User: I want to learn what makes a small designed protein better at gripping one particular target. Here are the two chains, each numbered sequentially.
Target: MAKTQTRLYRGVRKESFPDGVIVEEHAVPGVLYPSFTDSSHQTVVGGKAVTRTRPADVYPYLHGGREVIDPGRGTSLFDKTNAFGSKHWWYFSIPEGTVIPDSLRIRHTGYNETYKAEHYQIEAATLRMQLDAYKGALDNLARNAIVKRYEDAR
Starting binder, 94 residues: MSLAEELEEKAKEFLSEVSDGDADYFIVYVSLDGKPTLLIFRFDDGEFELENFIDNATEATVESYADEIDRDADVDIYALNLDSEADRYFELEE

Modelled complex:
Amino acid sequence: MAKTQTRLYRGVRKESFPDGVIVEEHAVPGVLYPSFTDSSHQTVVGGKAVTRTRPADVYPYLHGGREVIDPGRGTSLFDKTNAFGSKHWWYFSIPEGTVIPDSLRIRHTGYNETYKAEHYQIEAATLRMQLDAYKGALDNLARNAIVKRYEDAR
Amino acid sequence: MSLAEELEEKAKEFLSEVSDGDADYFIVYVSLDGKPTLLIFRFDDGEFELENFIDNATEATVESYADEIDRDADVDIYALNLDSEADRYFELEE
């Protein structure tokens, strides 16, 4: 059974998960979900408000009337907490030795120079994984992380 | 005080004046003596913390870092001209 080889962190926005105690101490449903649709937000460029579009992390598609995803894209993790600061973000910790559900894999994708941290990705282990199964597996991984924290605290 | 420390201090002072600190990251493209430098700050705990300092930066350098950050986090971009008080702010294109 595959296990995480290092401690990993998932940043989630406080707007989406307003209770940080729950995010940090429980396996809140959705804490490990990537974005599935493009979004828009405003930034400042040269003193002007500018609208930016942020692409989805993962693009589900229809196969046989069901939404599915492929490996290659997934939920971003870093081996360093606080990559995006603490103003707008909570960080969910996945300890080393956390059991990875068989339908998922965590792939090391490289060092990120901007965040000065190693990047990992939680992705489907097989082609055409059903989207609902992916979400369920991500929630199982979050629960496994909490179980591992409990075991380590003993 | 080194030149790098001076640029950091001036960029922080500028950000404190013009920004509400609401983004996650702040890029300041600073011109001094006609030489551009790119500074990247993370705003955390009420302070701007310098994360990157890139000499000999161009607008393409700014765009590359901004795009990479924007995939995950919110980033604001400023240009600071230390060679002119009349044009302290300039757009990233002439």
What is this target?

Reply: It is the Tse2 ADP-ribosyltransferase toxin domain-containing protein from Pseudomonadota, or perhaps one domain of it. Everything we discuss is computed, not measured: the structures come from a prediction model, and so do the judgments about binding, which rest on how that model scores the interface.

User: And where on it does the binder sit?

Reply: On a patch built from strands and loops. The target offers many basic residues there, including Arg13, Arg52, Arg54, Lys87 and Lys116, along with the aromatics Phe84, Trp89 and Tyr115. Its Val44 to Gly46 stretch also pairs with a binder strand through backbone hydrogen bonds.

User: Start with D76V. Binder Asp76 lies on strand 4, where its side chain hydrogen-bonds to the backbone of target Val44 and packs against that residue. If the best design so far acquires this mutation, which way would binding move?

Reply: Downward, most likely; the model ranks the candidate worse, so Asp76 stays. Val76 still packs on target Val44, but the hydrogen bond is gone. A likely reason is that valine has neither the charge nor the polarity of aspartate, on a target rich in basic residues.

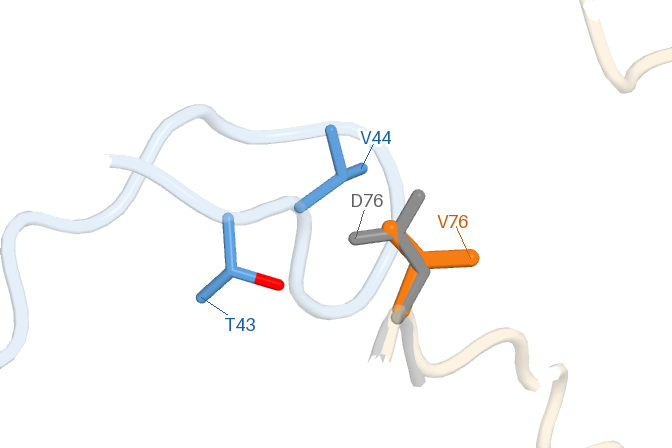
D76V on the binder, with the old side chain in gray, the new one in orange and target residues Thr43 and Val44 in blue. Throughout, dashed lines are the polar contacts of just the one model drawn; the description keeps to bonds found in a majority of the models.

User: Next is D70I. Binder Asp70, on helix 2, hydrogen-bonds to target His41 and forms a salt bridge with target Arg54, while its backbone also bonds to Arg54. Does predicted binding rise after this mutation?

Reply: No, it falls, and by a large margin in the prediction. Asp70 is kept. The model can't place this candidate with any confidence, so there are no new contacts to read. Isoleucine is uncharged and nonpolar, so it presumably cannot replace the salt bridge to Arg54.

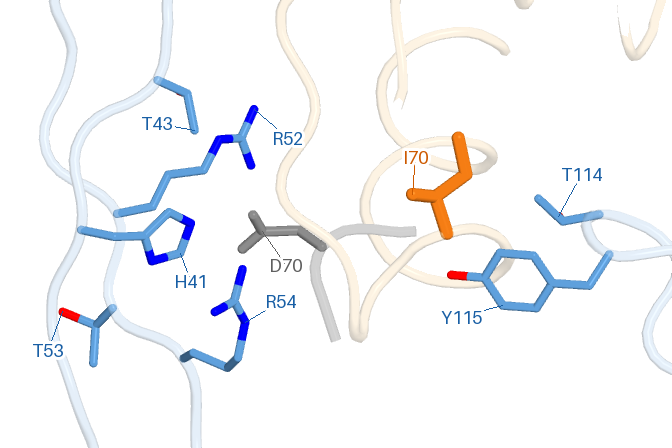
D70I laid onto the earlier design's pose, near target residues His41, Arg52 and Arg54.

User: Now two mutations together, D44F and I69R. Asp44, on strand 2, hydrogen-bonds to target Asn82 and Ser86 and packs on Gly85. Ile69, on helix 2, packs on target Thr114, and its backbone bonds to Tyr115. Would you class the effect on binding as increased, decreased or unchanged?

Reply: Decreased, and strongly, according to the model. Neither mutation is carried forward. Again the predicted placement is too uncertain to trust any contacts. Phenylalanine would give up the polar side chain that serves Asn82 and Ser86, while arginine would put a charge where a nonpolar residue sat. Either could be the cause, and this candidate cannot separate them.

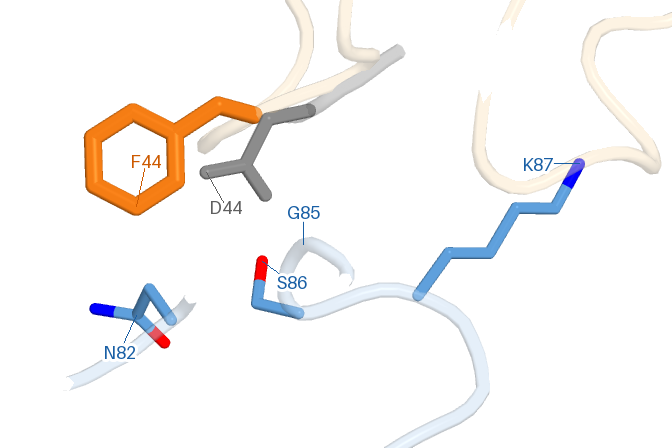
D44F on the binder, near target residues Asn82, Gly85, Ser86 and Lys87.

User: Another pair: R42K and D72E. Arg42, on strand 2, hydrogen-bonds to the backbone of target Asn82 and packs on Gly85. Asp72, on helix 2, packs on target Phe84. Is binding tightened or loosened?

Reply: Tightened, by the look of the prediction. Both mutations are carried forward, making this the best design so far. Lys42 keeps the bond to Asn82 but loses the packing on Gly85. Glu72 still packs on Phe84, and now also packs on Tyr115 and hydrogen-bonds to Ser76, while its backbone bonds to Arg13. Glutamate's extra length may help it reach Ser76, though the two mutations came together and the credit can't be assigned.

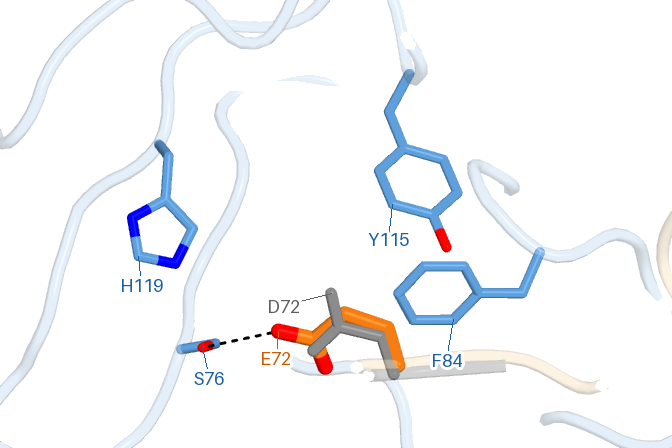
D72E on the binder, near target residues Ser76, Phe84, Tyr115 and His119.

User: Suppose someone swaps in N52R. Asn52, on strand 3, only grazes target Glu113, Thr114 and Lys116. Would that be an upgrade?

Reply: Yes, an upgrade, as the model sees it, and N52R is carried forward. The binder's new Arg52 packs on target Glu113 and Thr114 and hydrogen-bonds to Thr114. Its length and its positive charge beside acidic Glu113 are the probable reasons. This mutation was made alone, so the predicted gain belongs to it.

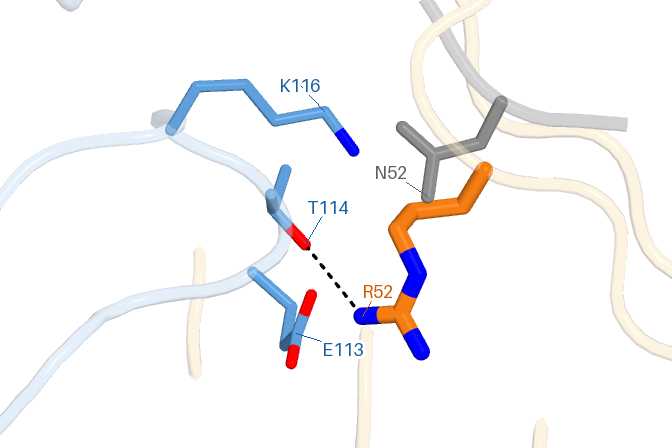
N52R on the binder, near target residues Glu113, Thr114 and Lys116.

User: What is your verdict on Y25H with A73V: a help, a hindrance or neither? Tyr25, on strand 1, hydrogen-bonds to the backbone of target Ala83 and packs on Thr114 and Tyr115. Ala73, in a loop, packs on target Phe84 and bonds to Arg54 through its backbone.

Reply: A hindrance, and a large one by prediction, so Tyr25 and Ala73 both stay. His25 packs on Phe84 and Tyr115 but loses the bond to Ala83. Val73 packs on Phe84 and Trp89, yet the backbone bond to Arg54 disappears. Histidine is a smaller aromatic than tyrosine and valine is bulkier than alanine, so either change might be disruptive; the pair doesn't say which matters more.

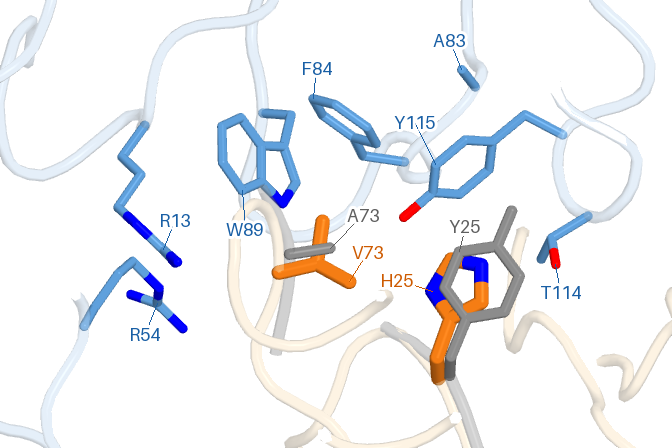
A73V and Y25H on the binder, near target residues Arg54, Ala83, Phe84, Trp89 and Tyr115.

User: Take N81E, at the end of strand 4. Asn81 has no lasting contact with the target. If the best design so far acquires it, which direction would binding move?

Reply: Probably nowhere; the model has it staying flat, and Asn81 is retained. Glu81 finds no steady partner on the target either, which is reason enough for a neutral result.

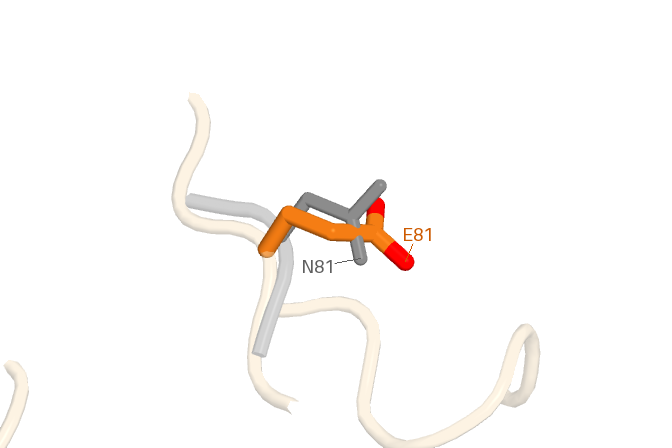
N81E on the binder, with no target residue close enough to be drawn.

User: Then D22N plus D70K. Asp22, in a loop, forms a salt bridge with target Lys87, and its backbone bonds to His88. Asp70 now has salt bridges to both Arg52 and Arg54 of the target, besides its hydrogen bond to His41. Does binding rise?

Reply: No, it falls steeply in the prediction, and neither mutation is kept. The model has no firm placement for the candidate. D22N removes a negative charge facing Lys87, and D70K puts a positive charge opposite two arginines, where repulsion is the likely outcome. The shares of blame can't be divided, though D70I alone also did badly.

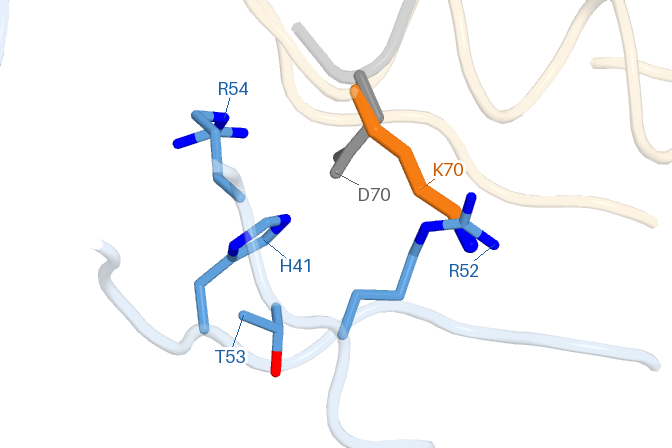
D70K laid onto the earlier design's pose, near target residues His41, Arg52 and Arg54.

User: Position 70 again, this time D70Y with E72R. Asp70 has the same partners as before, and Glu72 hydrogen-bonds to target Ser76 and packs on Phe84 and Tyr115. How would you classify the effect: increased, decreased or unchanged?

Reply: Decreased, again by a wide predicted margin; Asp70 and Glu72 remain. Yet the new residues are hardly idle. Tyr70 packs on target His41, Arg52 and Arg54, and Arg72 hydrogen-bonds to Ser76 and His119 while packing on several aromatics. What has gone is the negative charge at both positions, which probably matters more on this basic surface than the added packing.

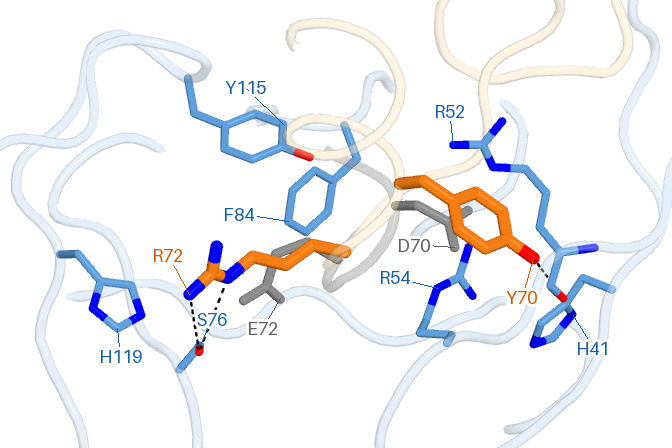
E72R and D70Y on the binder, near target residues His41, Arg52, Arg54, Ser76, Phe84 and His119.

User: How about R52A and R71A, both on the binder? Arg52 packs on target Glu113 and Thr114 and hydrogen-bonds to Thr114, while Arg71, on helix 2, just grazes target Arg54. Tightened or loosened?

Reply: Loosened, by the look of the prediction, so both arginines stay. Ala52 has no steady contact with the target, and Ala71 grazes Arg54 much as arginine did. Losing the long, charged side chain at 52 is the likelier cause, and it agrees with the gain predicted for N52R, but the pairing leaves some doubt.

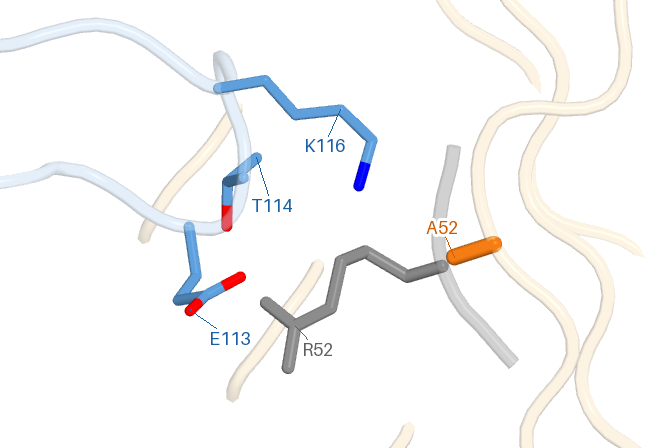
R52A on the binder, near target residues Glu113, Thr114 and Lys116.

User: Suppose someone swaps in D24M. Asp24, in the loop before strand 1, hydrogen-bonds to target Trp89 and packs against it. An upgrade for binding?

Reply: No, a severe downgrade in the model's view, and Asp24 is kept. The predicted placement becomes unreliable, so no contact by Met24 can be described. Methionine's side chain is nonpolar and can't be expected to replace the hydrogen bond to Trp89.

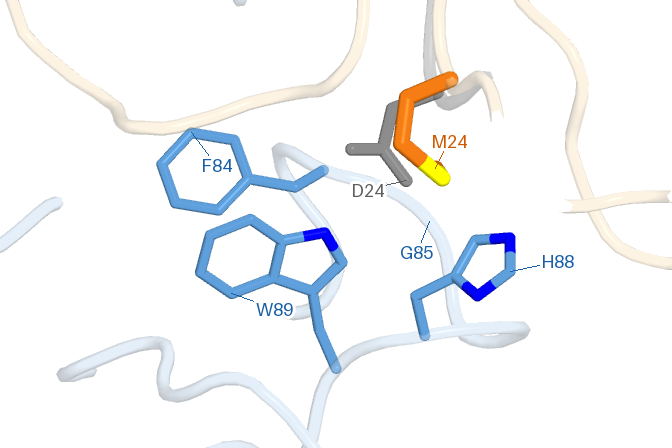
D24M on the binder, near target residues Phe84, Gly85, His88 and Trp89.

User: And I77H? Ile77, on strand 4, pairs backbone to backbone with target Val44 and Gly46, and packs on Val45. Help, hindrance or neither?

Reply: Neither, really; predicted binding is about the same, and Ile77 stays. His77 keeps the same backbone pairing and still packs on Val45. Since the backbone makes those hydrogen bonds, the side chain's identity seems to matter less here.

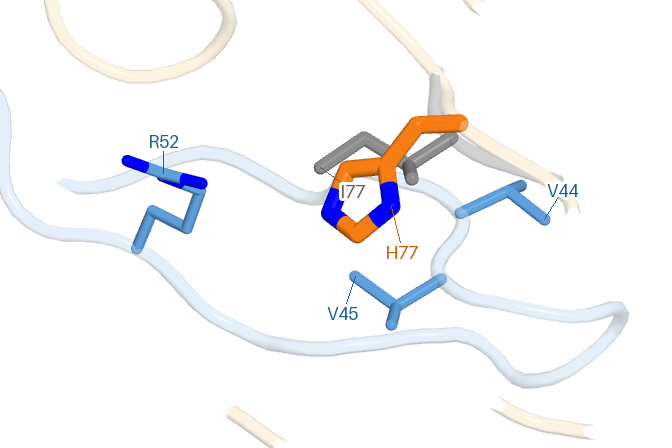
I77H on the binder, near target residues Val44, Val45 and Arg52.

User: Consider E63S. Glu63, on helix 2, forms a salt bridge with target Arg52. If the best design so far takes on this mutation, which way does binding go?

Reply: Nowhere much, according to the model, so Glu63 is left in place. Ser63 has no steady contact with the target, and the salt bridge is lost. Binder Asp70 also pairs with target Arg52, which may be why one fewer acid costs so little.

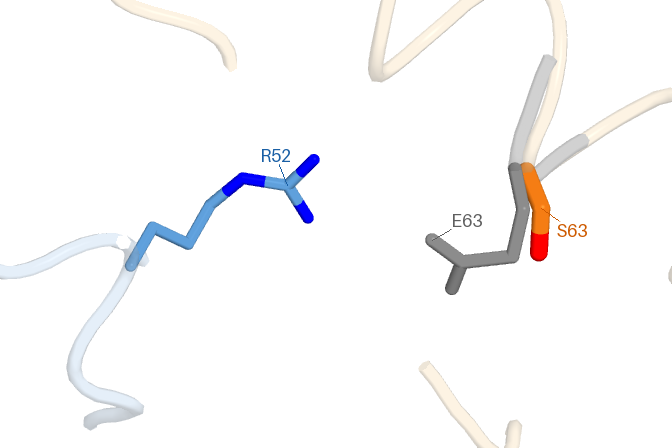
E63S on the binder, near target residue Arg52.

User: Now E51M with L92N. Glu51, on strand 3, bonds to target Lys116 through its backbone. Leu92, in the loop near the end of the chain, has no steady contact. Does binding rise?

Reply: Yes, it rises in the prediction, and both mutations are carried forward into a new best design so far. Met51 keeps the backbone bond and adds packing on Lys116; Asn92 still touches nothing steadily. Methionine's long nonpolar side chain may suit the carbon chain of that lysine. The contacts point to position 51, but they don't prove that L92N contributes nothing.

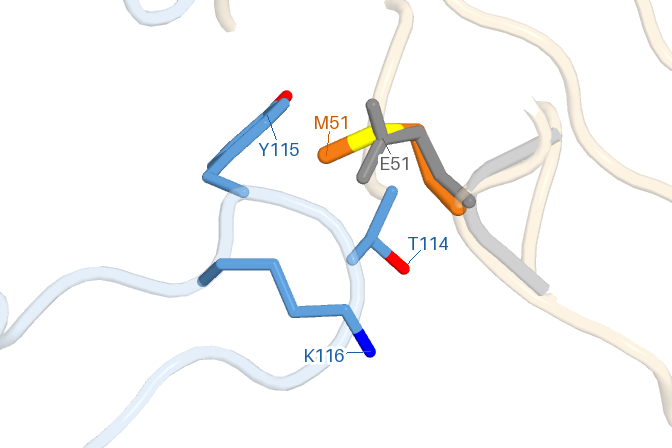
E51M on the binder, near target residues Thr114, Tyr115 and Lys116.

User: What about D45E? Asp45, in the loop after strand 2, has only a marginal contact with target Ser86. Increased, decreased or unchanged?

Reply: Unchanged, by the model's estimate, and Asp45 stays. Glu45 has the same marginal contact with Ser86. The charge is the same too, so little would be expected to differ.

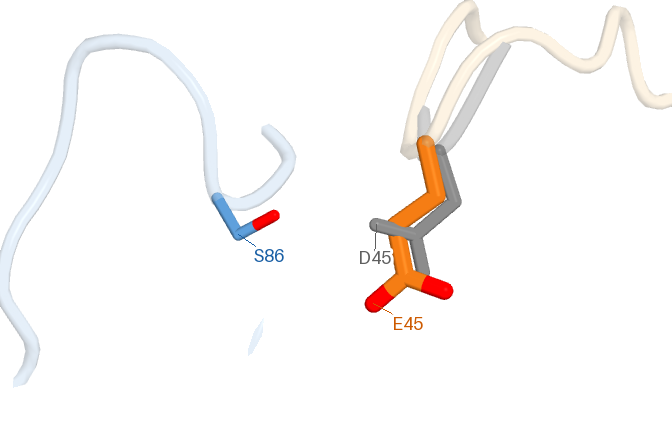
D45E on the binder, near target residue Ser86.

User: Back to strand 4, with D74S and D76E together. Asp74 forms salt bridges with target Arg13 and Arg54. Asp76 hydrogen-bonds to Thr43 and to the backbone of Val44, and packs on Val44. Is binding tightened or loosened?

Reply: Seemingly neither; the prediction is level, and both aspartates remain. Ser74 is left with a slight contact to Arg13, and Glu76 keeps only the packing on Val44. The contacts don't explain why losing so many polar links costs nothing. Glu76 does preserve the negative charge that D76V removed, which may be part of the answer.

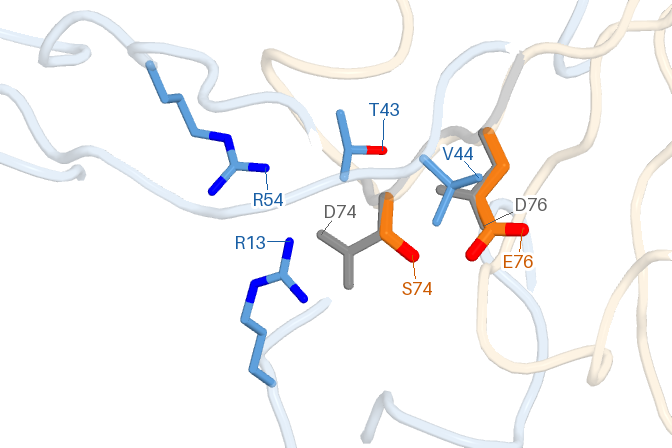
D76E and D74S on the binder, near target residues Arg13, Thr43, Val44 and Arg54.

User: Suppose K42T and I69L go in together. Lys42 hydrogen-bonds to the backbone of target Asn82, and Ile69 packs on Thr114. An upgrade?

Reply: No, a marked downgrade by prediction, and neither is adopted. Thr42 has no steady contact with the target, and neighboring Asp44 loses its links to Asn82, Gly85 and the backbone of Ser86. Leu69, by contrast, packs on both Thr114 and Tyr115. Threonine is short and uncharged, so K42T is the natural suspect, but the pair doesn't isolate it.

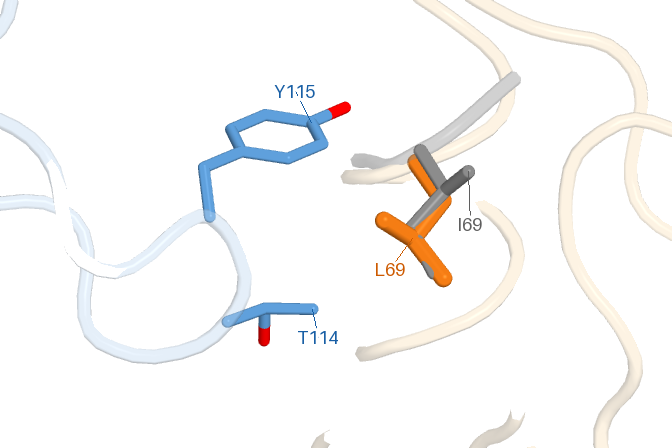
I69L on the binder, near target residues Thr114 and Tyr115.

User: Your verdict on D45H with I69M, then? Asp45 still has just that marginal contact with Ser86, and Ile69 packs on Thr114. Help, hindrance or neither?

Reply: Neither, really; the model sees no real change, so Asp45 and Ile69 are kept. His45 has the same faint contact with Ser86. Met69 packs on Thr114 and Tyr115, as Leu69 did. Methionine is also nonpolar, so the character of position 69 is preserved.

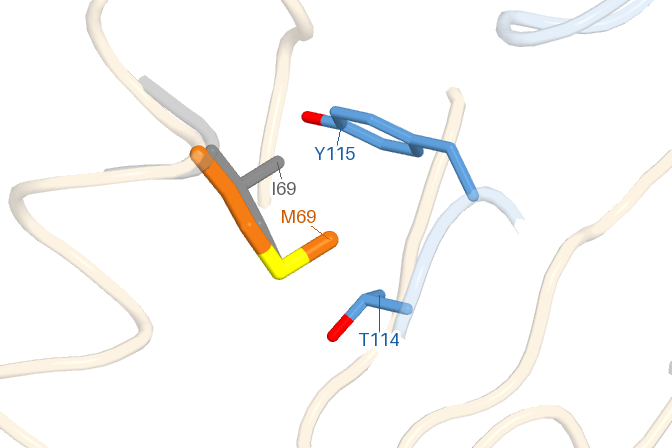
I69M on the binder, near target residues Thr114 and Tyr115.

User: Which design ends up on top?

Reply: The one carrying R42K, D72E, N52R, E51M and L92N. It is predicted to bind far better than the starting design, though whether it binds in reality is unknown.
Final binder: MSLAEELEEKAKEFLSEVSDGDADYFIVYVSLDGKPTLLIFKFDDGEFELMRFIDNATEATVESYADEIDREADVDIYALNLDSEADRYFENEE

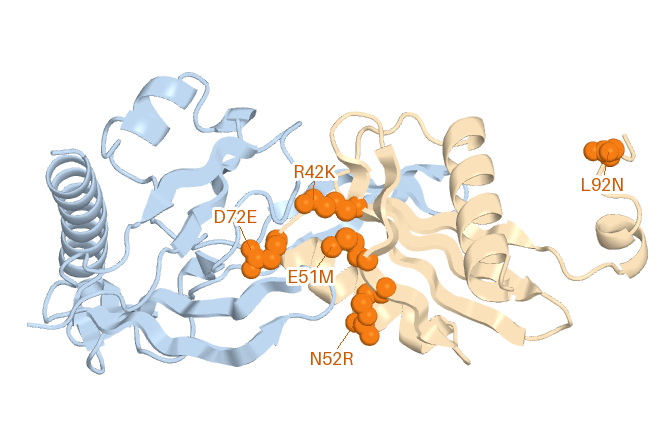
The whole final complex, with the target in pale blue, the binder in pale orange and the side chains that differ from the start as orange spheres.

User: So what does this target want from a binder?

Reply: Above all, the predictions favor acidic side chains facing its basic patch. Position 70 is the clearest case: aspartate there meets target His41, Arg52 and Arg54, and isoleucine, lysine and tyrosine all came out far worse, although only isoleucine was tried alone. Position 24 wants aspartate for Trp89, at least over methionine. Position 76 favors an acid over valine, with glutamate apparently tolerated. Glutamate at 72 looks good beside Ser76 and Phe84, though it arrived with R42K.

On strand 3, the predictions favor a long, positively charged arginine at 52, near target Glu113 and Thr114, and probably methionine at 51 against Lys116. Lysine at 42 holds the backbone of Asn82, and threonine there is suspect. Position 69 seems to want a nonpolar residue, since methionine was tolerated; arginine and leucine were tested only in failing pairs. Tyr25 and Ala73 are best left alone together, as their joint replacement was costly.

Some places are forgiving. Position 77 works mostly through its backbone, and changes at 45, 63 and 81 made little predicted difference. The things to avoid are removing or reversing the charge at 70, putting a nonpolar side chain at 24, and assuming that more contacts mean stronger binding: D70Y with E72R made plenty and was still predicted to be far worse.